# Reshaping an antibody interface on a YokE-like PH domain

A tyrosine, set on a strand next to an arginine, is the most distinctive residue of this site on the YokE-like PH domain-containing protein. The binder was an antibody Fv, altered by successive swaps. All structures and outcomes here were computed, and none was confirmed by experiment.

Target sequence: MAQLEANLQGDFDEILRELDQTIVNGSASAAIEGESDFYLGDCVCAVRVYERYSMVGGNRLSLSLTLLQAGSQIKLSAITAGGSQAMFFKLNTFGEESFLDVIRATVQKYQV

Starting Fv: VH: EVQLVQSGAEVKKPGASVKVSCKASGYITANSYIYWVRQAPGQGLEWIGEIGLLYGETNFNEKFKSRATLTVDTSTSTAYLELSSLRSEDTAVYYCARMDSDIYWGQGTLVTVSS VL: DIQMTQSPSSLSASVGDRVTITCKASQNVKRFVAWFQQKPGKAPKGLIRSANVLQSGVPSRFSGSGSGTDFTLTISSLQPEDFATYYCQQLEDLPWTFGQGTKVEIK

Predicted structure:
């Protein structure tokens, strides 16, 4: 399992759209598999789950993206996990880090 | 631009082996891999196997696993398919394709197996 | 192995026609279907990936839809350069399997 957390600034919807497009367009095997949006008080939270094929595990990996806005503050959490059949966790770790690498430039663009 | 350039056509006798090359250009990541597909004359597409361009990990169609060898030369970004114990049924155009942000195909390599 | 069944196997159409090609998977492949175009004597060309994502440089008259087991490639207004054979491929689970192809012919 690999993860990336960041504090961001900018327009929440623009950041979310750019992250989504970067993930889906960054690999021919990537696609969105789940979405959830919710509000609690002044806060808005978007959860997105993506899948992509990984040669390393011979199976699909997931990326869970959470974008939370509270007032002017935006926090990102991105977590990847390998397939349940992976026997070589270090090989899966390369695939998981590579999946996160797709969004690193976009995260840096908005990072505080 | 991503380009895949394959080696030239081959004529082989039954029982021989053939080795087809596929040189990839452009940026390479841990997600970059080459898969091999063949197409017999007038027929559809059949996946043979795949190899990662960075680490050389492989997966095979079980149909070919005993006769196919996939290798990569990371210094030249060149993938190789070797198919052994050739039969006339192995006559086909052999394609490499690169999985990247989009899917790109090489120009194809005709392998003819005849006695 | 997951089988991909295309229909029709061939069709005749005129320039300007709307063309629809279907592909059925033998089990759930989620969105992981790609579509390719192949002209005689040429390598396949990527059109659609992940069921509905248009590849770079592909004209907007091409579109894809579907998820699960039923997938469709649509050409909204057929052009002279679109007469070719079209293949689907599933990319959910190994081995990667192709449909049998659909030949789109003039007339």
């Amino acid at each position: 399992m690999a993860q990336l957390e960041a504090n961001l600034q900018g327009d929440f919807d623009e950041i979310l759209r750019e992250l989504d497009q970067t993930i889906v367009n960054g690999s021919a095997s990537a696609a969105i598999e789940g979405e959830s949006d919710f509000y609690l008080g002044d806060c808005v939270c978007a959860v997105r789950v993506y899948e992509r094929y990984s040669m390393v595990g011979g199976n699909r990996l997931s990326l869970s993206l959470t974008l939370l806005q509270a007032g002017s503050q935006i926090k990102l959490s991105a977590i990847t996990a390998g397939g349940s059949q992976a026997m070589f966790f270090k090989l899966n770790t390369f695939g998981e880090e590579s999946f996160l690498d797709v969004i690193r430039a976009t995260v840096q663009k908005y990072q505080v | 631009e991503v380009q895949l350039v394959q080696s030239g056509a081959e004529v082989k006798k039954p029982g021989a082996s053939v080795k087809v090359s596929c040189k990839a250009s452009g940026y390479i990541t841990a997600n970059s891999y080459i898969y091999w597909v063949r197409q017999a004359p007038g027929q559809g597409l059949e996946w043979i196997g795949e190899i990662g361009l960075l680490y050389g990990e492989t997966n095979f169609n079980e149909k070919f696993k005993s006769r196919a060898t996939l290798t990569v030369d990371t210094s030249t970004s060149t993938a190789y398919l070797e198919l052994s114990s050739l039969r006339s049924e192995d006559t086909a155009v052999y394609y490499c394709a690169r999985m990247d942000s989009d899917i790109y195909w090489g120009q194809g390599t005709l392998v003819t197996v005849s006695s | 192995d997951i089988q991909m069944t295309q229909s029709p196997s061939s069709l005749s159409a005129s320039v300007g026609d709307r063309v629809t090609i279907t592909c059925k998977a033998s089990q759930n492949v989620k969105r992981f279907v790609a579509w390719f175009q192949q002209k005689p004597g040429k390598a396949p060309k990527g059109l659609i990936r992940s069921a509905n994502v248009l590849q770079s440089g592909v004209p907007s008259r091409f579109s894809g839809s579907g998820s699960g087991t039923d997938f469709t490639l649509t050409i909204s207004s057929l052009q002279p350069e679109d007469f070719a054979t079209y293949y689907c491929q599933q990319l959910e689970d190994l081995p990667w399997t192709f449909g049998q192809g659909t030949k789109v012919e003039i007339k």

Heavy- and light-chain residues carry the prefixes H: and L:, while target residues have none. Numbering runs sequentially along each chain, not by an antibody scheme. Each trial was made on, and compared with, the working design, meaning the best so far. The starting Fv, which first held that role, could not be placed reliably on the target.

## Trial 1: H:N31L

The H:N31L variant looked like a worse binder in the prediction. It exchanged a polar amide in CDR-H1 for a hydrophobic side chain. Neither version settled into a dependable position, so contacts could not explain the loss.

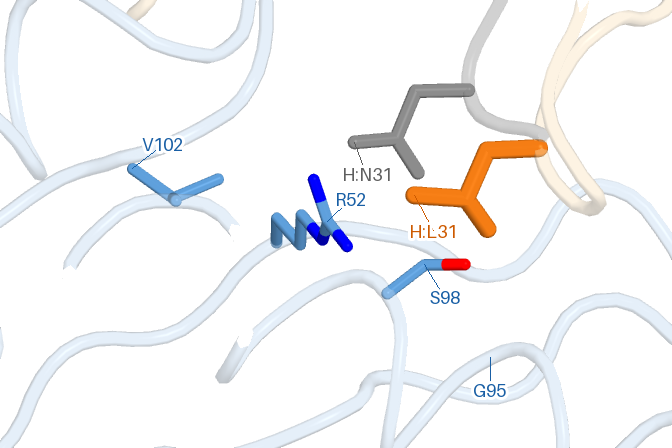
H:N31L near Arg52, Gly95 and Ser98, with the old side chain gray, the new one orange and target residues blue. Throughout, dashed lines are the polar contacts of just the one model drawn; the text follows the consensus of the predictions, so the two can differ.

## Trial 2: H:N59L/H:S101T/L:L91V

The prediction was that H:N59L/H:S101T/L:L91V weakened binding. These swaps removed an amide from CDR-H2 and put beta-branched residues into CDR-H3 and CDR-L3. Placement remained uncertain, and none could be blamed individually.

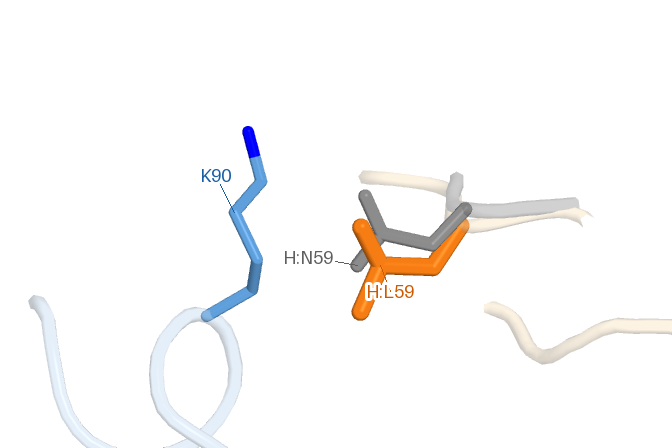
H:N59L near Lys90, with the old binder laid onto the new pose.

## Trial 3: H:A30N

For H:A30N, the model expected binding to fall. A small CDR-H1 residue became larger and polar, but again there were no trustworthy contacts to interpret. The starting Fv remained the working design.

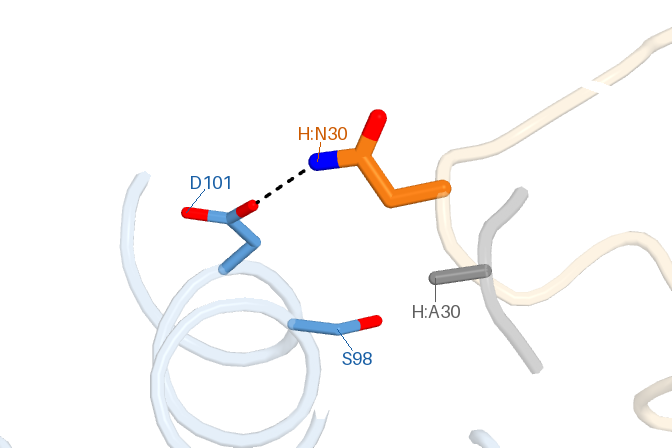
H:A30N beside Ser98 and Asp101 of the target.

## Trial 4: H:Y33F/H:Y55F/L:E92L

With H:Y33F/H:Y55F/L:E92L introduced, predicted binding improved greatly, and a defined complex emerged. H:Phe33 in CDR-H1 lay against Tyr53 and Met55, H:Phe55 in CDR-H2 met the helix residue Phe94, and L:Leu92 in CDR-L3 just grazed Arg60.

Removing two hydroxyls and a charge plausibly suited this largely hydrophobic surface, since burying a polar group without a partner is costly. The individual contributions could not be separated. All three swaps entered the working design.

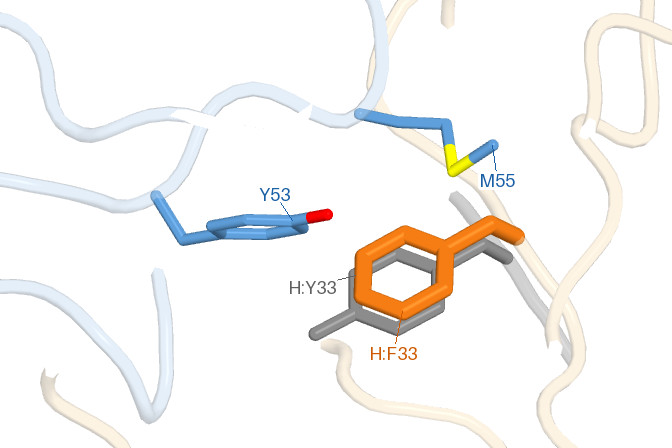
H:Y33F with Tyr53 and Met55.

## Trial 5: H:S101G/L:S50N/L:L92Q

H:S101G/L:S50N/L:L92Q appeared to impair modelled binding severely, leaving the Fv without a reliable placement. Beforehand, H:Ser101 had brushed the stretch from Asn25 to Ala28, and L:Leu92 had only skimmed Arg60. L:Ser50 in CDR-L2 had hydrogen-bonded to the backbone of Ala28 and Ala30. A longer asparagine might not fit so close to that loop, although the trial did not isolate it.

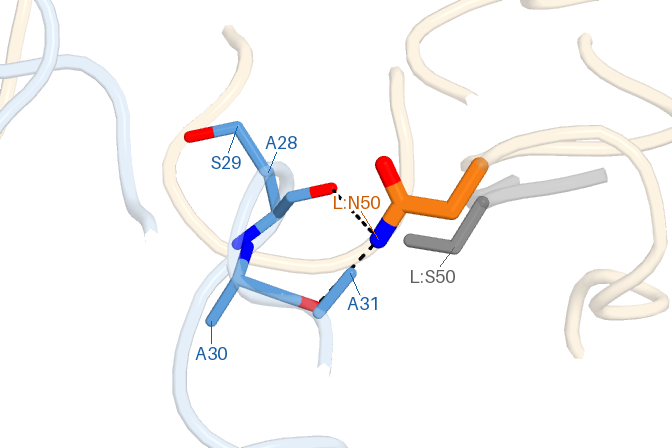
L:S50N alongside Ala28, Ser29, Ala30 and Ala31.

## Trial 6: H:E50A

The computed outcome of H:E50A was a loss of binding. H:Glu50 in CDR-H2 had hydrogen-bonded to Tyr53 and rested against both it and Met55. Alanine kept only the Met55 contact.

New contacts elsewhere, from H:Phe55 and H:Glu57 to Val56 and from H:Met99 to Ala28, did not compensate. This suggested that the tyrosine benefited from a polar partner among its hydrophobic neighbors.

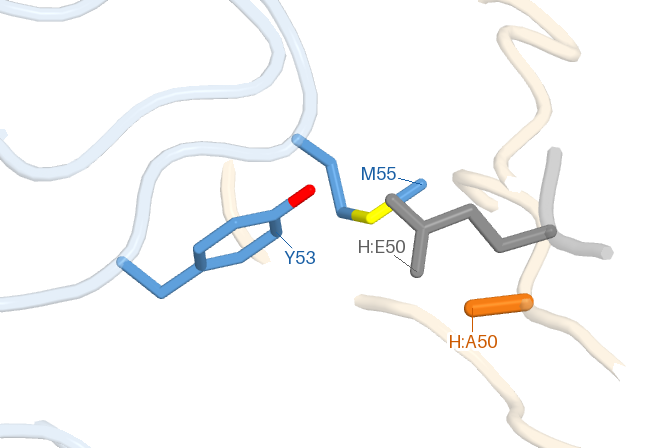
H:E50A facing Tyr53 and Met55.

## Trial 7: H:N31D

The H:N31D variant looked neither better nor worse in predicted binding. H:Asn31 had leaned on Arg52 and hydrogen-bonded to the backbone of Tyr53 and Met55. Aspartate traded these contacts for a salt bridge with Arg52, while H:Met99 reached Ala28. The charge pair apparently only repaid what was lost, so asparagine stayed.

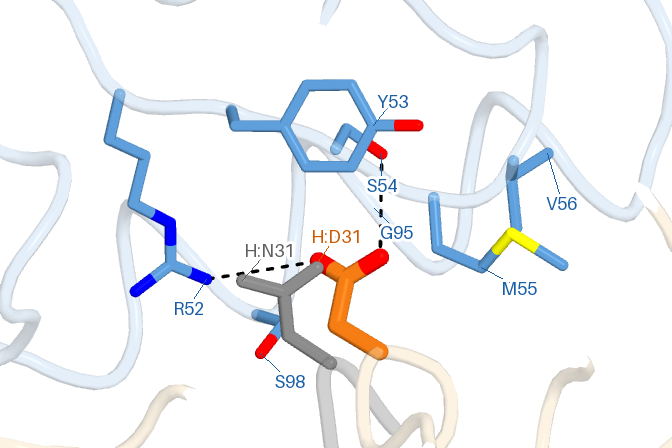
H:N31D among Arg52, Tyr53, Ser54 and Met55.

## Trial 8: L:R31L/L:F32W/L:R49V

L:R31L/L:F32W/L:R49V was predicted to weaken binding sharply, and the complex became ill-defined. In CDR-L1, L:Arg31 had contacted Ala31 and bonded to the Ile32 backbone, while L:Phe32 nestled among Ser29, Ala31, Glu51 and Arg60. The framework residue L:Arg49 had lain against Ala28 and hydrogen-bonded to Asn25 and the backbone of Val24 and Ser27.

Leucine and valine cannot make arginine's side-chain hydrogen bonds, and tryptophan may have crowded its space. Any of these could have contributed.

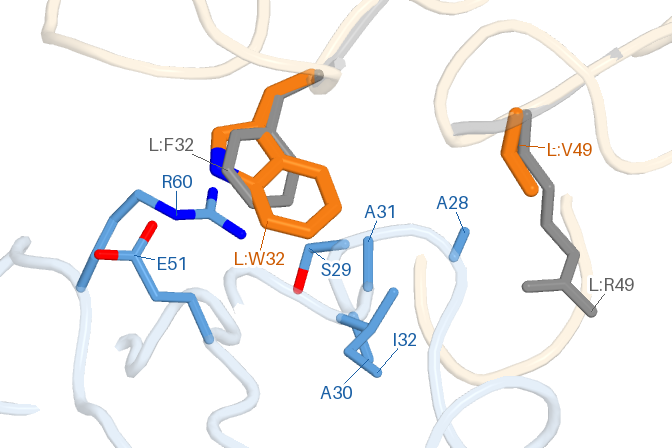
L:F32W and L:R49V near Ala28, Ser29, Ala31, Glu51 and Arg60, with the variant laid onto the earlier design's pose.

## Trial 9: H:F55L/L:S50V/L:L94Y

For H:F55L/L:S50V/L:L94Y, the model expected binding to fall steeply. The swaps removed the ring that met Phe94, took away the hydroxyl facing the Ala28 loop, and enlarged the CDR-L3 leucine touching Tyr53. No dependable pose survived to show which mattered most.

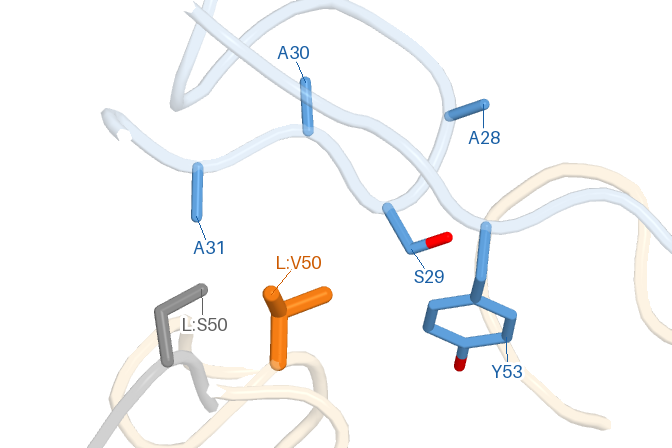
L:S50V with Ala28, Ser29, Ala30 and Tyr53.

## Trial 10: H:N31Q/H:F33Y/H:E57S

When H:N31Q/H:F33Y/H:E57S was introduced, modelled binding weakened greatly and the placement became uncertain. Glutamine lengthened the amide that had bonded to the target backbone, and tyrosine restored a hydroxyl to the ring beside Tyr53 and Met55. Serine shortened a CDR-H2 residue that had covered Met55 and Val56. The result was consistent with a preference for phenylalanine at H:33, without proving it.

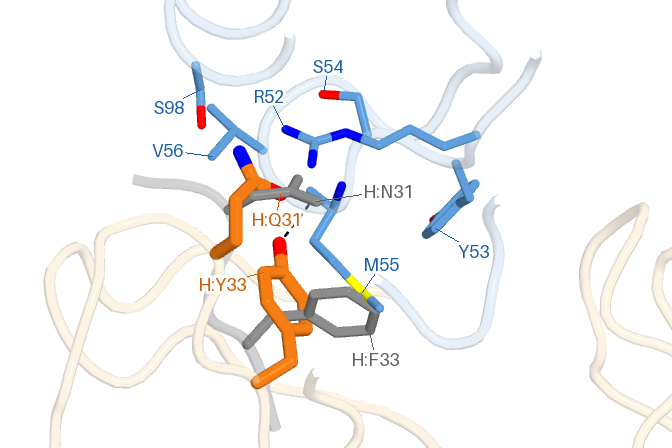
H:N31Q and H:F33Y around Arg52, Tyr53, Met55 and Val56.

## Trial 11: L:K30N/L:R31W/L:S50V/L:L94M

L:K30N/L:R31W/L:S50V/L:L94M appeared to cut predicted binding heavily, with no clear docking position left. L:Lys30 had formed a salt bridge with Glu51, which neutral asparagine could not do. The other swaps disturbed the contacts of L:Arg31 with Ala31 and Ile32, L:Ser50 with the loop backbone, and L:Leu94 with Tyr53. Removing two positive charges near an acidic part of the target was one plausible cause.

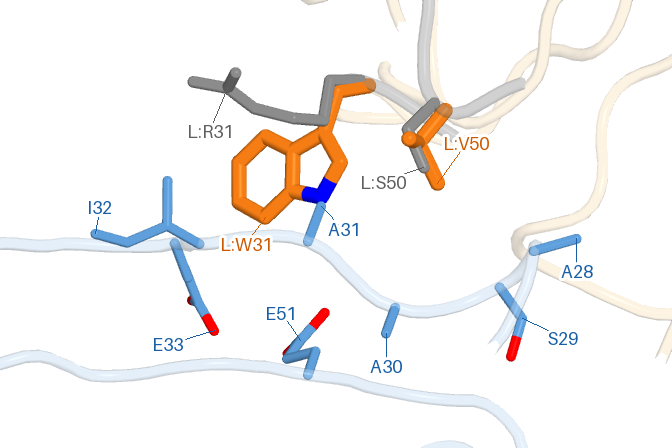
L:S50V and L:R31W near Ala28, Ala30, Ile32, Glu33 and Glu51, with the variant laid onto the earlier design's pose.

## Trial 12: H:F33I/H:I51W/L:L94F

The computed outcome of H:F33I/H:I51W/L:L94F was a large loss of binding, again without a reliable pose. H:Phe33 had covered Tyr53 and Met55, H:Ile51 had made only a glancing contact with Met55, and L:Leu94 had flanked Tyr53. Every replacement was hydrophobic, which suggested that shape mattered as well as nonpolar character.

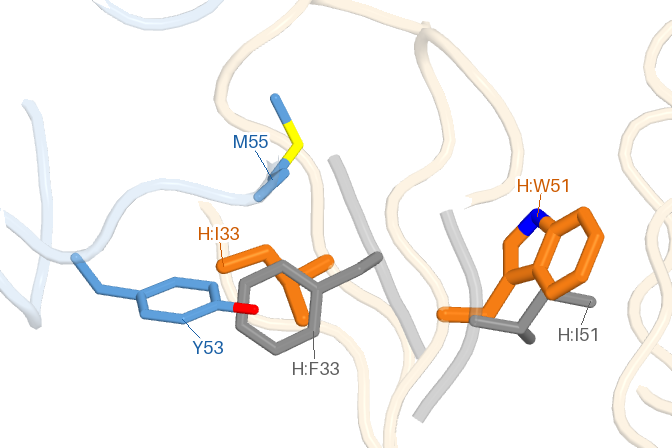
H:F33I and H:I51W beside Tyr53 and Met55.

## Trial 13: H:S101G

The H:S101G variant looked like a better binder in the model. Where serine had only brushed the target loop, glycine made backbone-to-backbone hydrogen bonds with Gly26 and Ala28. H:Met99 gave up its Ser29 contact but gained backbone hydrogen bonds with Ser27 and Ala28. H:Asp100 lost its bond to Ala28, and L:Leu91 came to rest against that residue.

Removing the side chain probably let CDR-H3 fit the loop more closely. The swap joined the working design, and it implied that the loss in trial 5 involved the accompanying light-chain swaps.

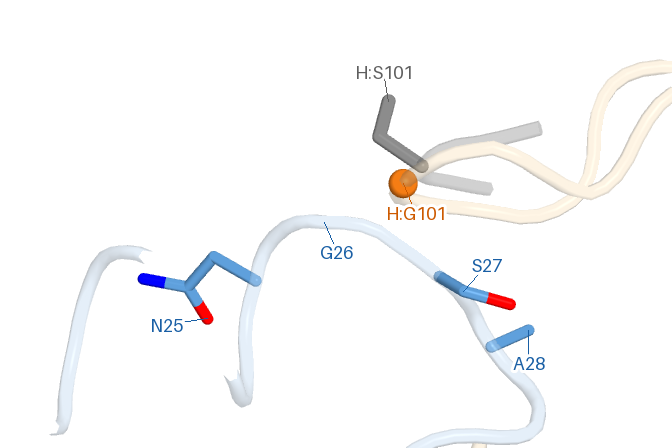
H:S101G next to Asn25, Gly26, Ser27 and Ala28.

## Trial 14: H:N31E

The prediction was that H:N31E left binding about unchanged. Glutamate kept a hydrogen bond to the Met55 backbone but exchanged the Arg52 and Tyr53 contacts for a hydrogen bond and packing with Ser54. Unlike the shorter aspartate, it formed no salt bridge with Arg52. The swap was not retained.

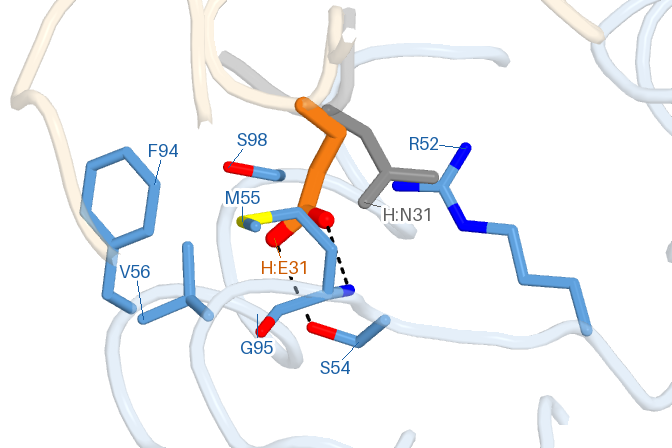
H:N31E near Arg52, Ser54, Met55 and Phe94.

## Trial 15: H:T29R/H:N31D/H:L54T/H:E57I

For H:T29R/H:N31D/H:L54T/H:E57I, the model expected binding to rise. H:Thr29 had made no steady contact, whereas arginine bonded to the Gly26 backbone, though close to the like charge of Arg52. H:Asp31 replaced asparagine's backbone bonds with an Arg52 salt bridge and packing against Phe94 and Ser98. H:54 had no lasting contact as either residue.

H:Glu57 had by now touched only Val56, while isoleucine spanned Met55, Val56 and Met87, a natural match for a nonpolar side chain. H:Phe55 also reached the target's Leu91, and H:Gly101 lost its Gly26 bond. Since H:N31D alone had made little difference earlier, the gain probably needed its companions. All four were carried forward.

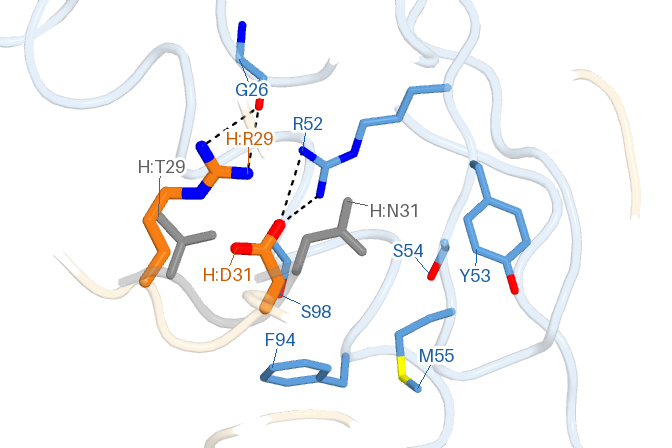
H:N31D and H:T29R with Gly26, Arg52, Phe94 and Ser98.

## The resulting design

The best design combined the swaps from trials 4, 13 and 15. Its predicted binding was far better than that of the start, although the modelled interface was only moderately confident.

Final Fv: VH: EVQLVQSGAEVKKPGASVKVSCKASGYIRADSFIYWVRQAPGQGLEWIGEIGLTFGITNFNEKFKSRATLTVDTSTSTAYLELSSLRSEDTAVYYCARMDGDIYWGQGTLVTVSS VL: DIQMTQSPSSLSASVGDRVTITCKASQNVKRFVAWFQQKPGKAPKGLIRSANVLQSGVPSRFSGSGSGTDFTLTISSLQPEDFATYYCQQLLDLPWTFGQGTKVEIK

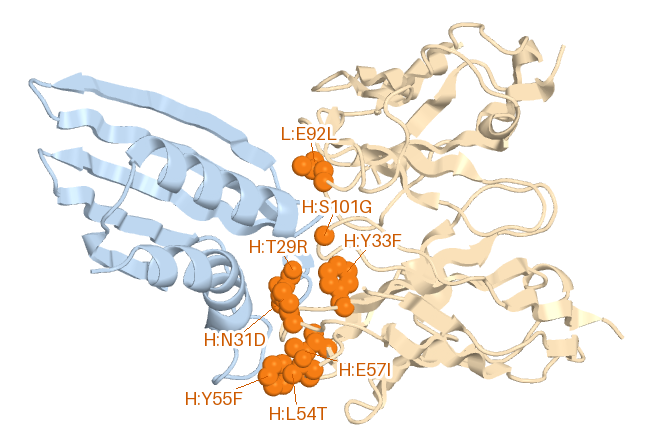
The whole final complex, with the target pale blue, the binder pale orange and side chains that differ from the start as orange spheres.

## What the target wants

The predictions favored hydrophobic cover around Tyr53, Met55, Val56 and Phe94, supplied by H:Phe33, H:Phe55, H:Ile57, L:Leu94 and L:Trp96. Tyr53 also took hydrogen bonds from H:Glu50 and H:Asn59. The loop around Ala28 suited a close backbone approach by H:Met99 and H:Gly101, with hydrogen bonds from L:Arg49 and L:Ser50. Beside it, L:Phe32 provided packing and L:Lys30 paired with Glu33 and Glu51. Near Arg52, H:31 accepted asparagine, aspartate or glutamate.

Single swaps argued against trimming H:Glu50 to alanine and, in the poorly placed starting Fv, against leucine at H:31 or asparagine at H:30. Grouped swaps gave less specific warnings: the predictions disfavored combinations that stripped the light chain's positive charges, replaced L:Ser50 or reshaped the side chains around Tyr53.